# Nanobody substitutions against an Amoebophrya Roadblock/LAMTOR2 protein

A lone tyrosine was the only aromatic residue in a largely helical, acid-rich site on the target, a Roadblock/LAMTOR2 domain-containing protein from an unclassified Amoebophrya. The binder was a 124-residue nanobody. All structures and effects described here came from computational prediction, not from measurement.

Target sequence, possibly a single domain: MTDIFTYMDKLVAETDGLRSIAVADRDGVAVLRAPQAANLQMSDLQSEQILTTIFSLTTDQTTKVKLLGNCRSICLMHDDATVLQGNFGPLVITLNAQRQCHIAELTEVLQDLKEVLSQAKEVIAREIDNW

Starting nanobody: QVQLVESGGGLVQAGGSLKVSCAASGRSISDYNLAWFRQAPGKEREFVSGIILRDLILYADSVKGRFTISRDNTKNTVSLQMDSLKPEDTAVYYCAATSPERGRFRRPDEYDYWGQGTQVTVSS

The two are predicted to dock like this:
Amino acid sequence: MTDIFTYMDKLVAETDGLRSIAVADRDGVAVLRAPQAANLQMSDLQSEQILTTIFSLTTDQTTKVKLLGNCRSICLMHDDATVLQGNFGPLVITLNAQRQCHIAELTEVLQDLKEVLSQAKEVIAREIDNW
Amino acid sequence: QVQLVESGGGLVQAGGSLKVSCAASGRSISDYNLAWFRQAPGKEREFVSGIILRDLILYADSVKGRFTISRDNTKNTVSLQMDSLKPEDTAVYYCAATSPERGRFRRPDEYDYWGQGTQVTVSS
Repeated sequence: MTDIFTYMDKLVAETDGLRSIAVADRDGVAVLRAPQAANLQMSDLQSEQILTTIFSLTTDQTTKVKLLGNCRSICLMHDDATVLQGNFGPLVITLNAQRQCHIAELTEVLQDLKEVLSQAKEVIAREIDNW
Repeated sequence: QVQLVESGGGLVQAGGSLKVSCAASGRSISDYNLAWFRQAPGKEREFVSGIILRDLILYADSVKGRFTISRDNTKNTVSLQMDSLKPEDTAVYYCAATSPERGRFRRPDEYDYWGQGTQVTVSS
């Protein structure tokens, strides 16, 4: 079933300012990516791996602050980008967006994507060796 | 083009059940993303439930476990069974449809076709 890949492409196309979505393991190896047809250079892949590693390290450290509970997401506000990251089971979802993209929009996209992924879990498991 | 007409609204006591239905004409509902939205007085229209990407069924958190969406392609209808109703569920319920090429399913502005709405009132 290819509906999840098409859905992710539509999310990127229909969300003003959203550049890309990556769903990756904790080592930063993407298992799903949108846009699917993007010509990725080595620097793009390195950026995805770095961002995923940052999320993993940061959530590992912030979880040690017992009074706050588990860290659910991280927002990185860069000069030319807003990045929103969250967990999905053993995977990390990274939304890469333009600077001016509203965090509320990205949060809604993240929540919607998690809900669709959870219902498409069996299809995703076929595309992911260790799901 | 598709035309949508809701029916089945009414007054019900808290804890009761009600089924609203949406009859489509002009085109088959199997060609669309389908959703129920609701709007309480003074509030914005909010997503309740939908059937997207041909067969994925989604619910707003506030109605999960209480509401059930279903589709009957033979009758060209989509229905919403609402159980364990609460006063907070009081709203006008709208049936909506859009091309399956649309991905932001919670947003009302993503839907091209709308019914007139049916009032559901849940008394305490």

Numbering runs sequentially along each chain and follows no antibody scheme. The tyrosine, target Y7, initially met binder L53 in CDR2 and G103 and F105 in CDR3. Binder R104, R106 and R107 formed salt bridges to the target's E105, E108 and D112, while framework K64 paired with target E115. Each mutant was made from the best design so far and compared with it.

## 1. L58F and F105Y

Together, L58F and F105Y seemed unfavorable to predicted binding. In the starting design, CDR2 residue L58 rested against target E115, and CDR3 residue F105 against target Y7 and D112. The mutant could not be placed reliably, so neither enlarged side chain could be singled out.

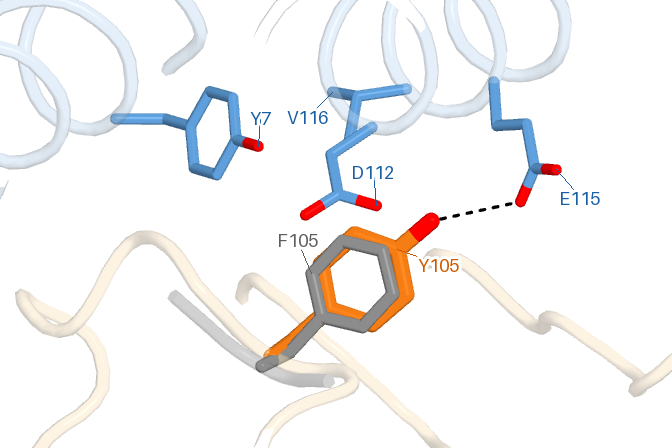
F105Y near target Y7, D112, E115 and V116, with the old side chain gray, the new one orange and target residues blue. Each close-up shows one of several predicted models, with close polar atoms joined by dashes; the discussion ignores those that don't recur across predictions.

## 2. G103V and F105Y

G103V with F105Y made the modelled interaction much stronger, and both were carried forward. G103 had offered only backbone hydrogen bonds, to target Y7 and E14. Valine kept the E14 bond and nestled against target Y7, K10 and L11, plausibly filling a hydrophobic space that glycine left empty. Y105 retained target D112 but left Y7.

Binder I52 also reached target Y7, and L53 reached T6 and K10, while binder P100 lost its backbone bond to K10 and R104 its contact with V109. This mutant did not separate the two substitutions' contributions.

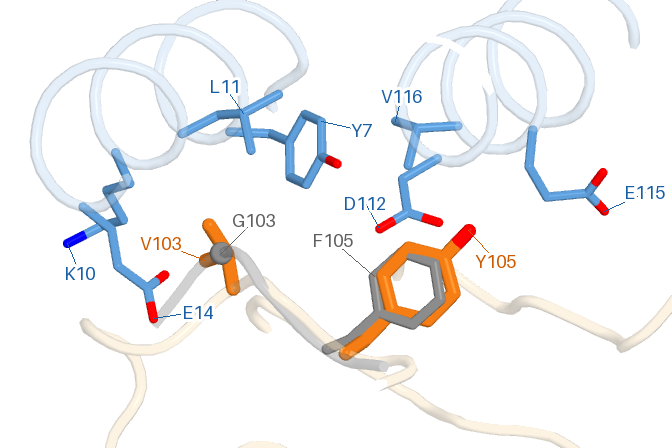
G103V and F105Y with target Y7, K10, L11, E14 and D112.

## 3. L58I

The binder with L58I was predicted to fall far short of the best design so far. Leucine had touched target E115 and V116, whereas isoleucine reached only E115. Binder I52 also lost target Y7, and L53 lost T6 and K10. Branching closer to the backbone may have changed how the whole of CDR2 sat.

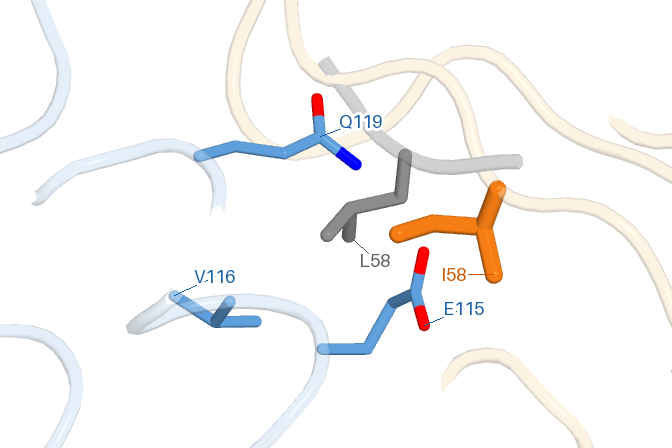
L58I beside target E115, V116 and Q119.

## 4. L53I

L53I was computed to be affinity-lowering. In CDR2, leucine had lain across target T6, Y7 and K10. Isoleucine kept Y7 but traded the others for D3, and binder L56 lost target Y7 and V116. The two side chains are equally large, so shape probably made the difference.

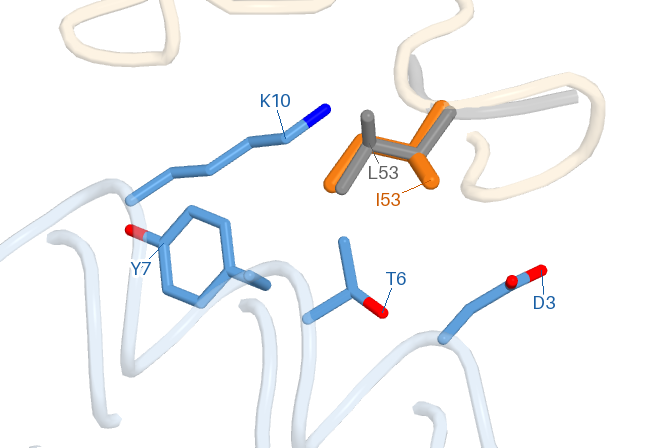
L53I among target D3, T6, Y7 and K10.

## 5. L58N and R104S

The complex bearing L58N and R104S was predicted to be much looser. Binder L58 had covered target E115 and V116. R104, in CDR3, had hydrogen-bonded to target E14 and T15 and formed salt bridges with E105 and E108. No dependable pose emerged, and either the lost hydrophobic surface or the lost charge could have been responsible.

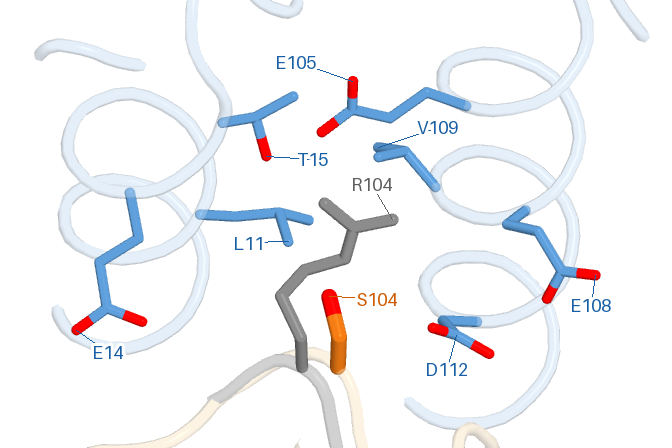
R104S with target E14, T15, E105 and E108.

## 6. D55E and V103I

Combining D55E and V103I appeared highly unfavorable to predicted binding. CDR2 residue D55 had only grazed target D3, while V103 sat against target Y7, K10 and L11. Each side chain grew by one carbon, but the mutant's placement was too uncertain to explain the result.

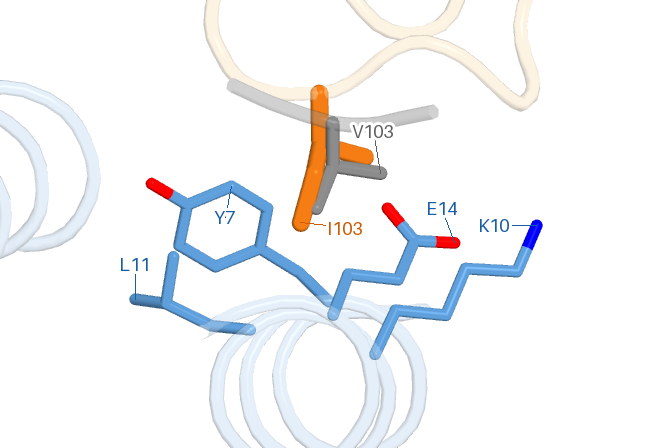
V103I beside target Y7, K10, L11 and E14.

## 7. R104L and R107L

R104L with R107L made the computed interaction much weaker. Both CDR3 arginines had formed salt bridges with target E105 and E108, and the mutant had no trustworthy pose. Leucine cannot pair with a carboxylate, so removing positive charge from this acidic patch was a likely cause.

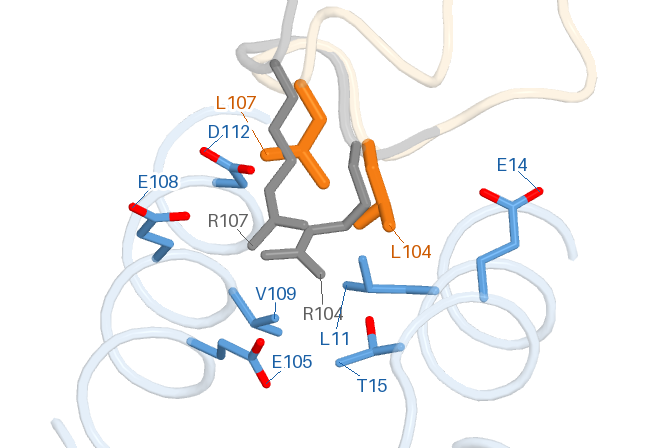
R104L and R107L with target E14, T15, E105 and E108.

## 8. L56G and R107Y

The binder with L56G and R107Y was expected to underperform the best design so far by a wide margin. CDR2 residue L56 had touched target Y7 and V116, and R107 had paired with target E105 and E108. The mutant gave up both a hydrophobic side chain and a charge, and its unresolved position left their shares unknown.

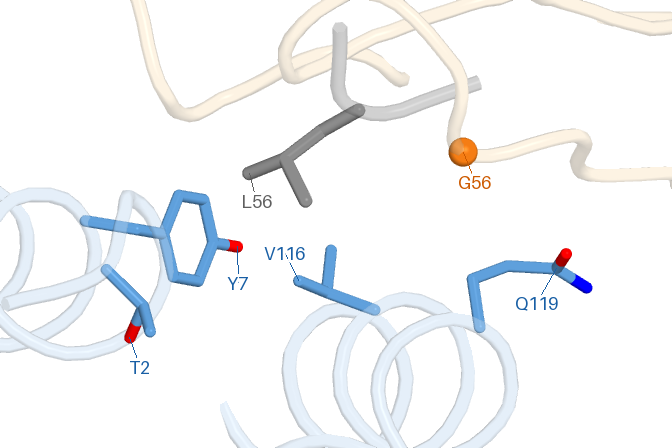
L56G near target Y7, V116 and Q119.

## 9. V103A

V103A was predicted to lower affinity. Alanine still touched target Y7, K10 and L11, kept the backbone bond to E14 and added one to Y7. However, binder I52 lost target Y7, and L53 lost T6 and K10. Valine's extra bulk may have filled the space better and helped seat CDR2.

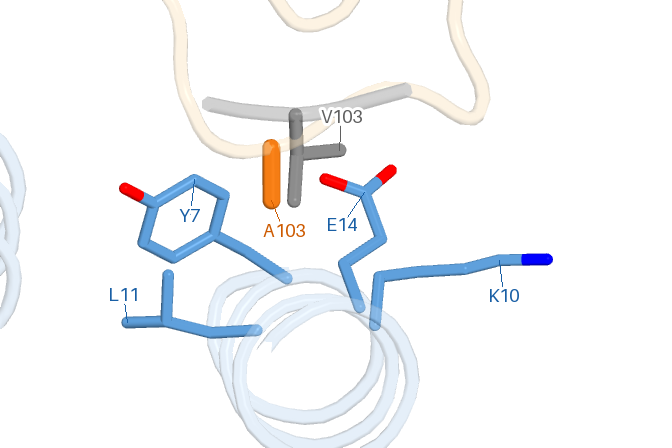
V103A with target Y7, K10, L11 and E14.

## 10. R106T

With R106T, the modelled complex was about as tight as before, and the substitution was not kept. This CDR3 arginine had lain against target D112 and formed a salt bridge with it, whereas threonine hydrogen-bonded to target E108. Either the salt bridge contributed little or the new bond compensated.

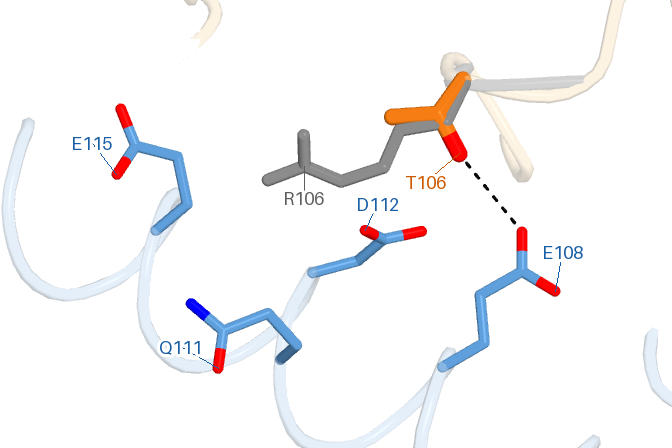
R106T near target E108, Q111, D112 and E115.

## 11. L53V and E110D

L53V with E110D looked strongly unfavorable to predicted binding. Valine held none of leucine's contacts with target T6, Y7 and K10, and binder I52 and L56 also left Y7. In CDR3, the shorter D110 no longer had a like-charge approach to target E14, and binder R104 gained a salt bridge to target D112. Lost CDR2 packing was the more plausible cause, though neither substitution was tested alone.

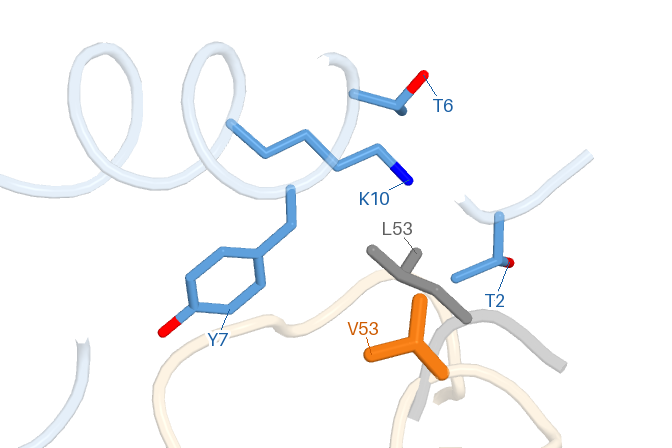
L53V with target T6, Y7 and K10.

## 12. I52L

I52L made the predicted interaction stronger and was carried forward, joining G103V and F105Y. Both isoleucine and leucine touched target Y7 from this CDR2 position. The gains lay nearby: binder L53 reached target D3, and binder D55 formed a backbone hydrogen bond to it. Leucine's shape may have let the loop settle closer to the helix.

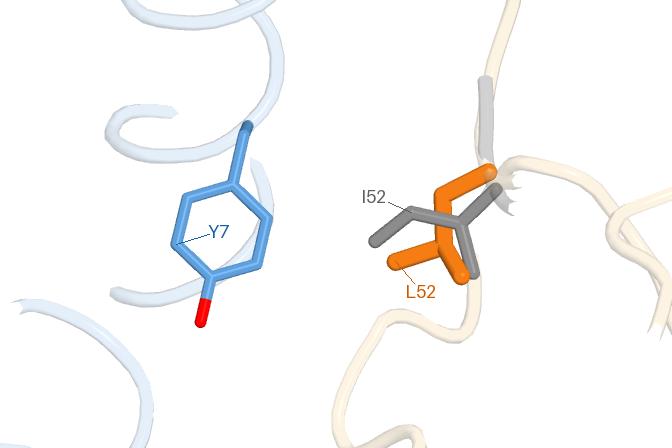
I52L against target Y7.

## 13. P100L and V103I

The binder with P100L and V103I was computed to underperform the best design so far. At CDR3 position 100, leucine merely brushed target K10, as proline had. I103 still met target Y7, K10 and L11, but both it and binder R104 lost their backbone bonds to target E14. The bond from binder D55 to target D3 also disappeared. New links from binder Y59 to target E115 and from R104 to D112 apparently did not compensate.

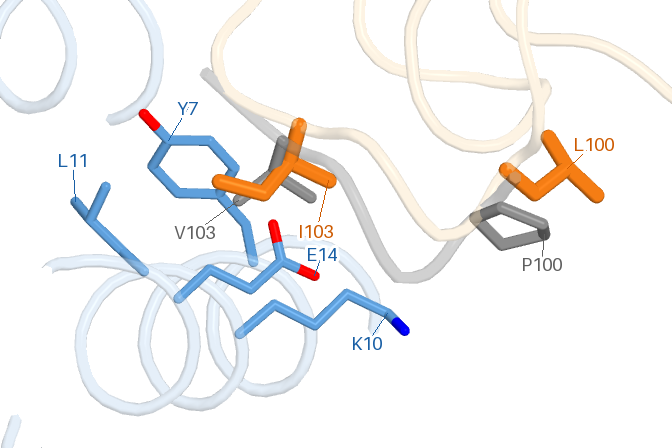
V103I and P100L with target Y7, K10, L11 and E14.

## 14. D55E and V103I with L52 present

On the L52 background, D55E with V103I was predicted to lower affinity sharply. E55 lost aspartate's backbone bond to target D3 and lay against that residue, bringing like charges together. Binder I103 and R104 again lacked backbone bonds to target E14. Charge repulsion and a displaced CDR3 could both have contributed, despite a new hydrogen bond from binder Y105 to the backbone of target D112.

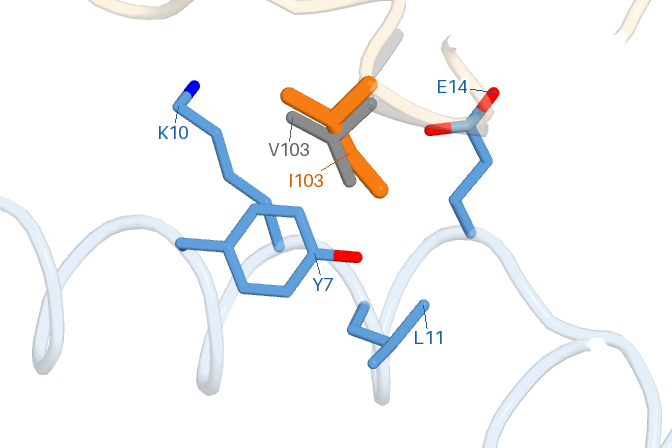
V103I amid target Y7, K10, L11 and E14.

## 15. L53P and R102K

The complex bearing L53P and R102K was expected to be far looser. Leucine had spanned target D3, T6, Y7 and K10, while proline made no stable contact. In CDR3, K102 skimmed target E14 just as arginine had. Binder D55 lost its bond to target D3, L56 left Y7, and R104 lost its backbone bond to E14. Proline's short, rigid ring was the likelier culprit, although it was not isolated.

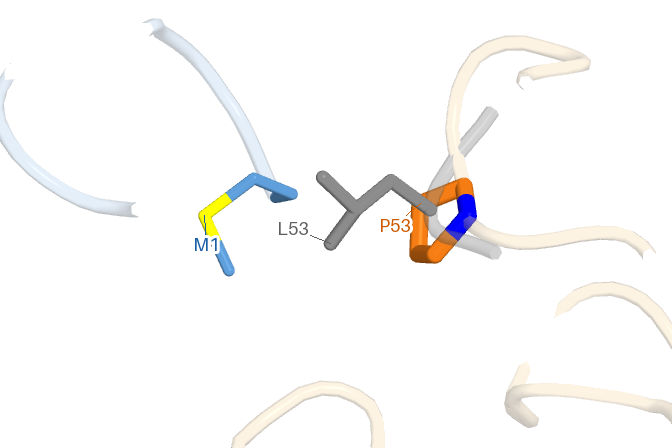
L53P near target M1, with the old binder laid onto the new pose.

## 16. I57D and V103I

I57D with V103I seemed very unfavorable to predicted binding. CDR2 residue I57 had made a backbone hydrogen bond to target Q119. Aspartate lost it and only skirted Q119 and the acidic E115, while binder L56 left target Y7 and V116. I103 kept its hydrophobic contacts but again lost the bond to target E14. Isoleucine may have been too bulky there, but it was never tried alone.

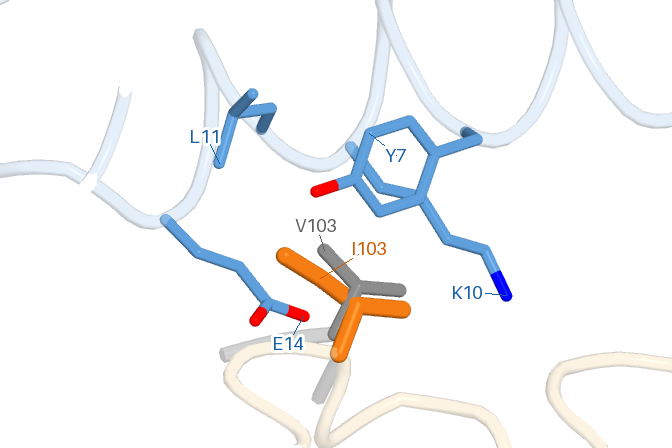
V103I facing target Y7, K10, L11 and E14.

## The best design and what the target favored

The best design overall was mutant 12, carrying I52L, G103V and F105Y. It had a confidently modelled interface and was predicted to bind far better than the starting nanobody.

Final sequence: QVQLVESGGGLVQAGGSLKVSCAASGRSISDYNLAWFRQAPGKEREFVSGILLRDLILYADSVKGRFTISRDNTKNTVSLQMDSLKPEDTAVYYCAATSPERVRYRRPDEYDYWGQGTQVTVSS

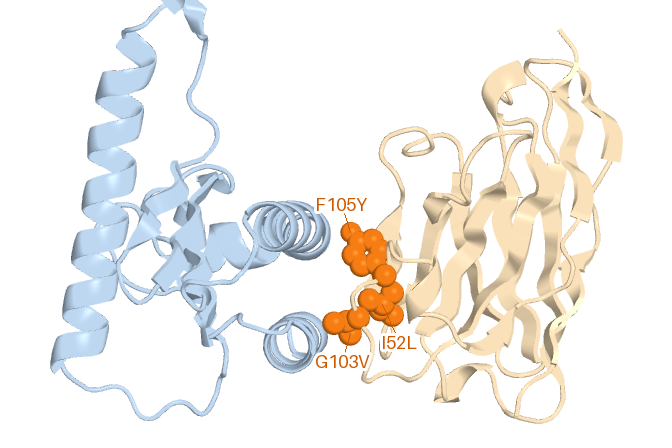
The whole final complex, with the target pale blue, the binder pale orange and side chains that differ from the start as orange spheres.

The predictions favored closely fitted aliphatic side chains around target Y7 and V116. Leucine beat isoleucine at binder positions 52, 53 and 58, and L56 belonged to the same contact surface. At binder position 103, valine beat alanine against target Y7, K10 and L11 while keeping a backbone bond to E14. Y105 rested on target D112, though its own benefit remained unknown.

The acidic patch at target E105 and E108 appeared to favor arginines at binder positions 104 and 107, on evidence from double mutants only. Position 106 tolerated threonine.

The predictions argued against shortening the leucines at 53, 56 and 58 or swapping those at 52, 53 and 58 for isoleucine. Less certainly, they disfavored isoleucine at 103 and acidic side chains brought closer to target D3 or E115, where the backbone hydrogen bonds from binder D55 and I57 appeared worth preserving.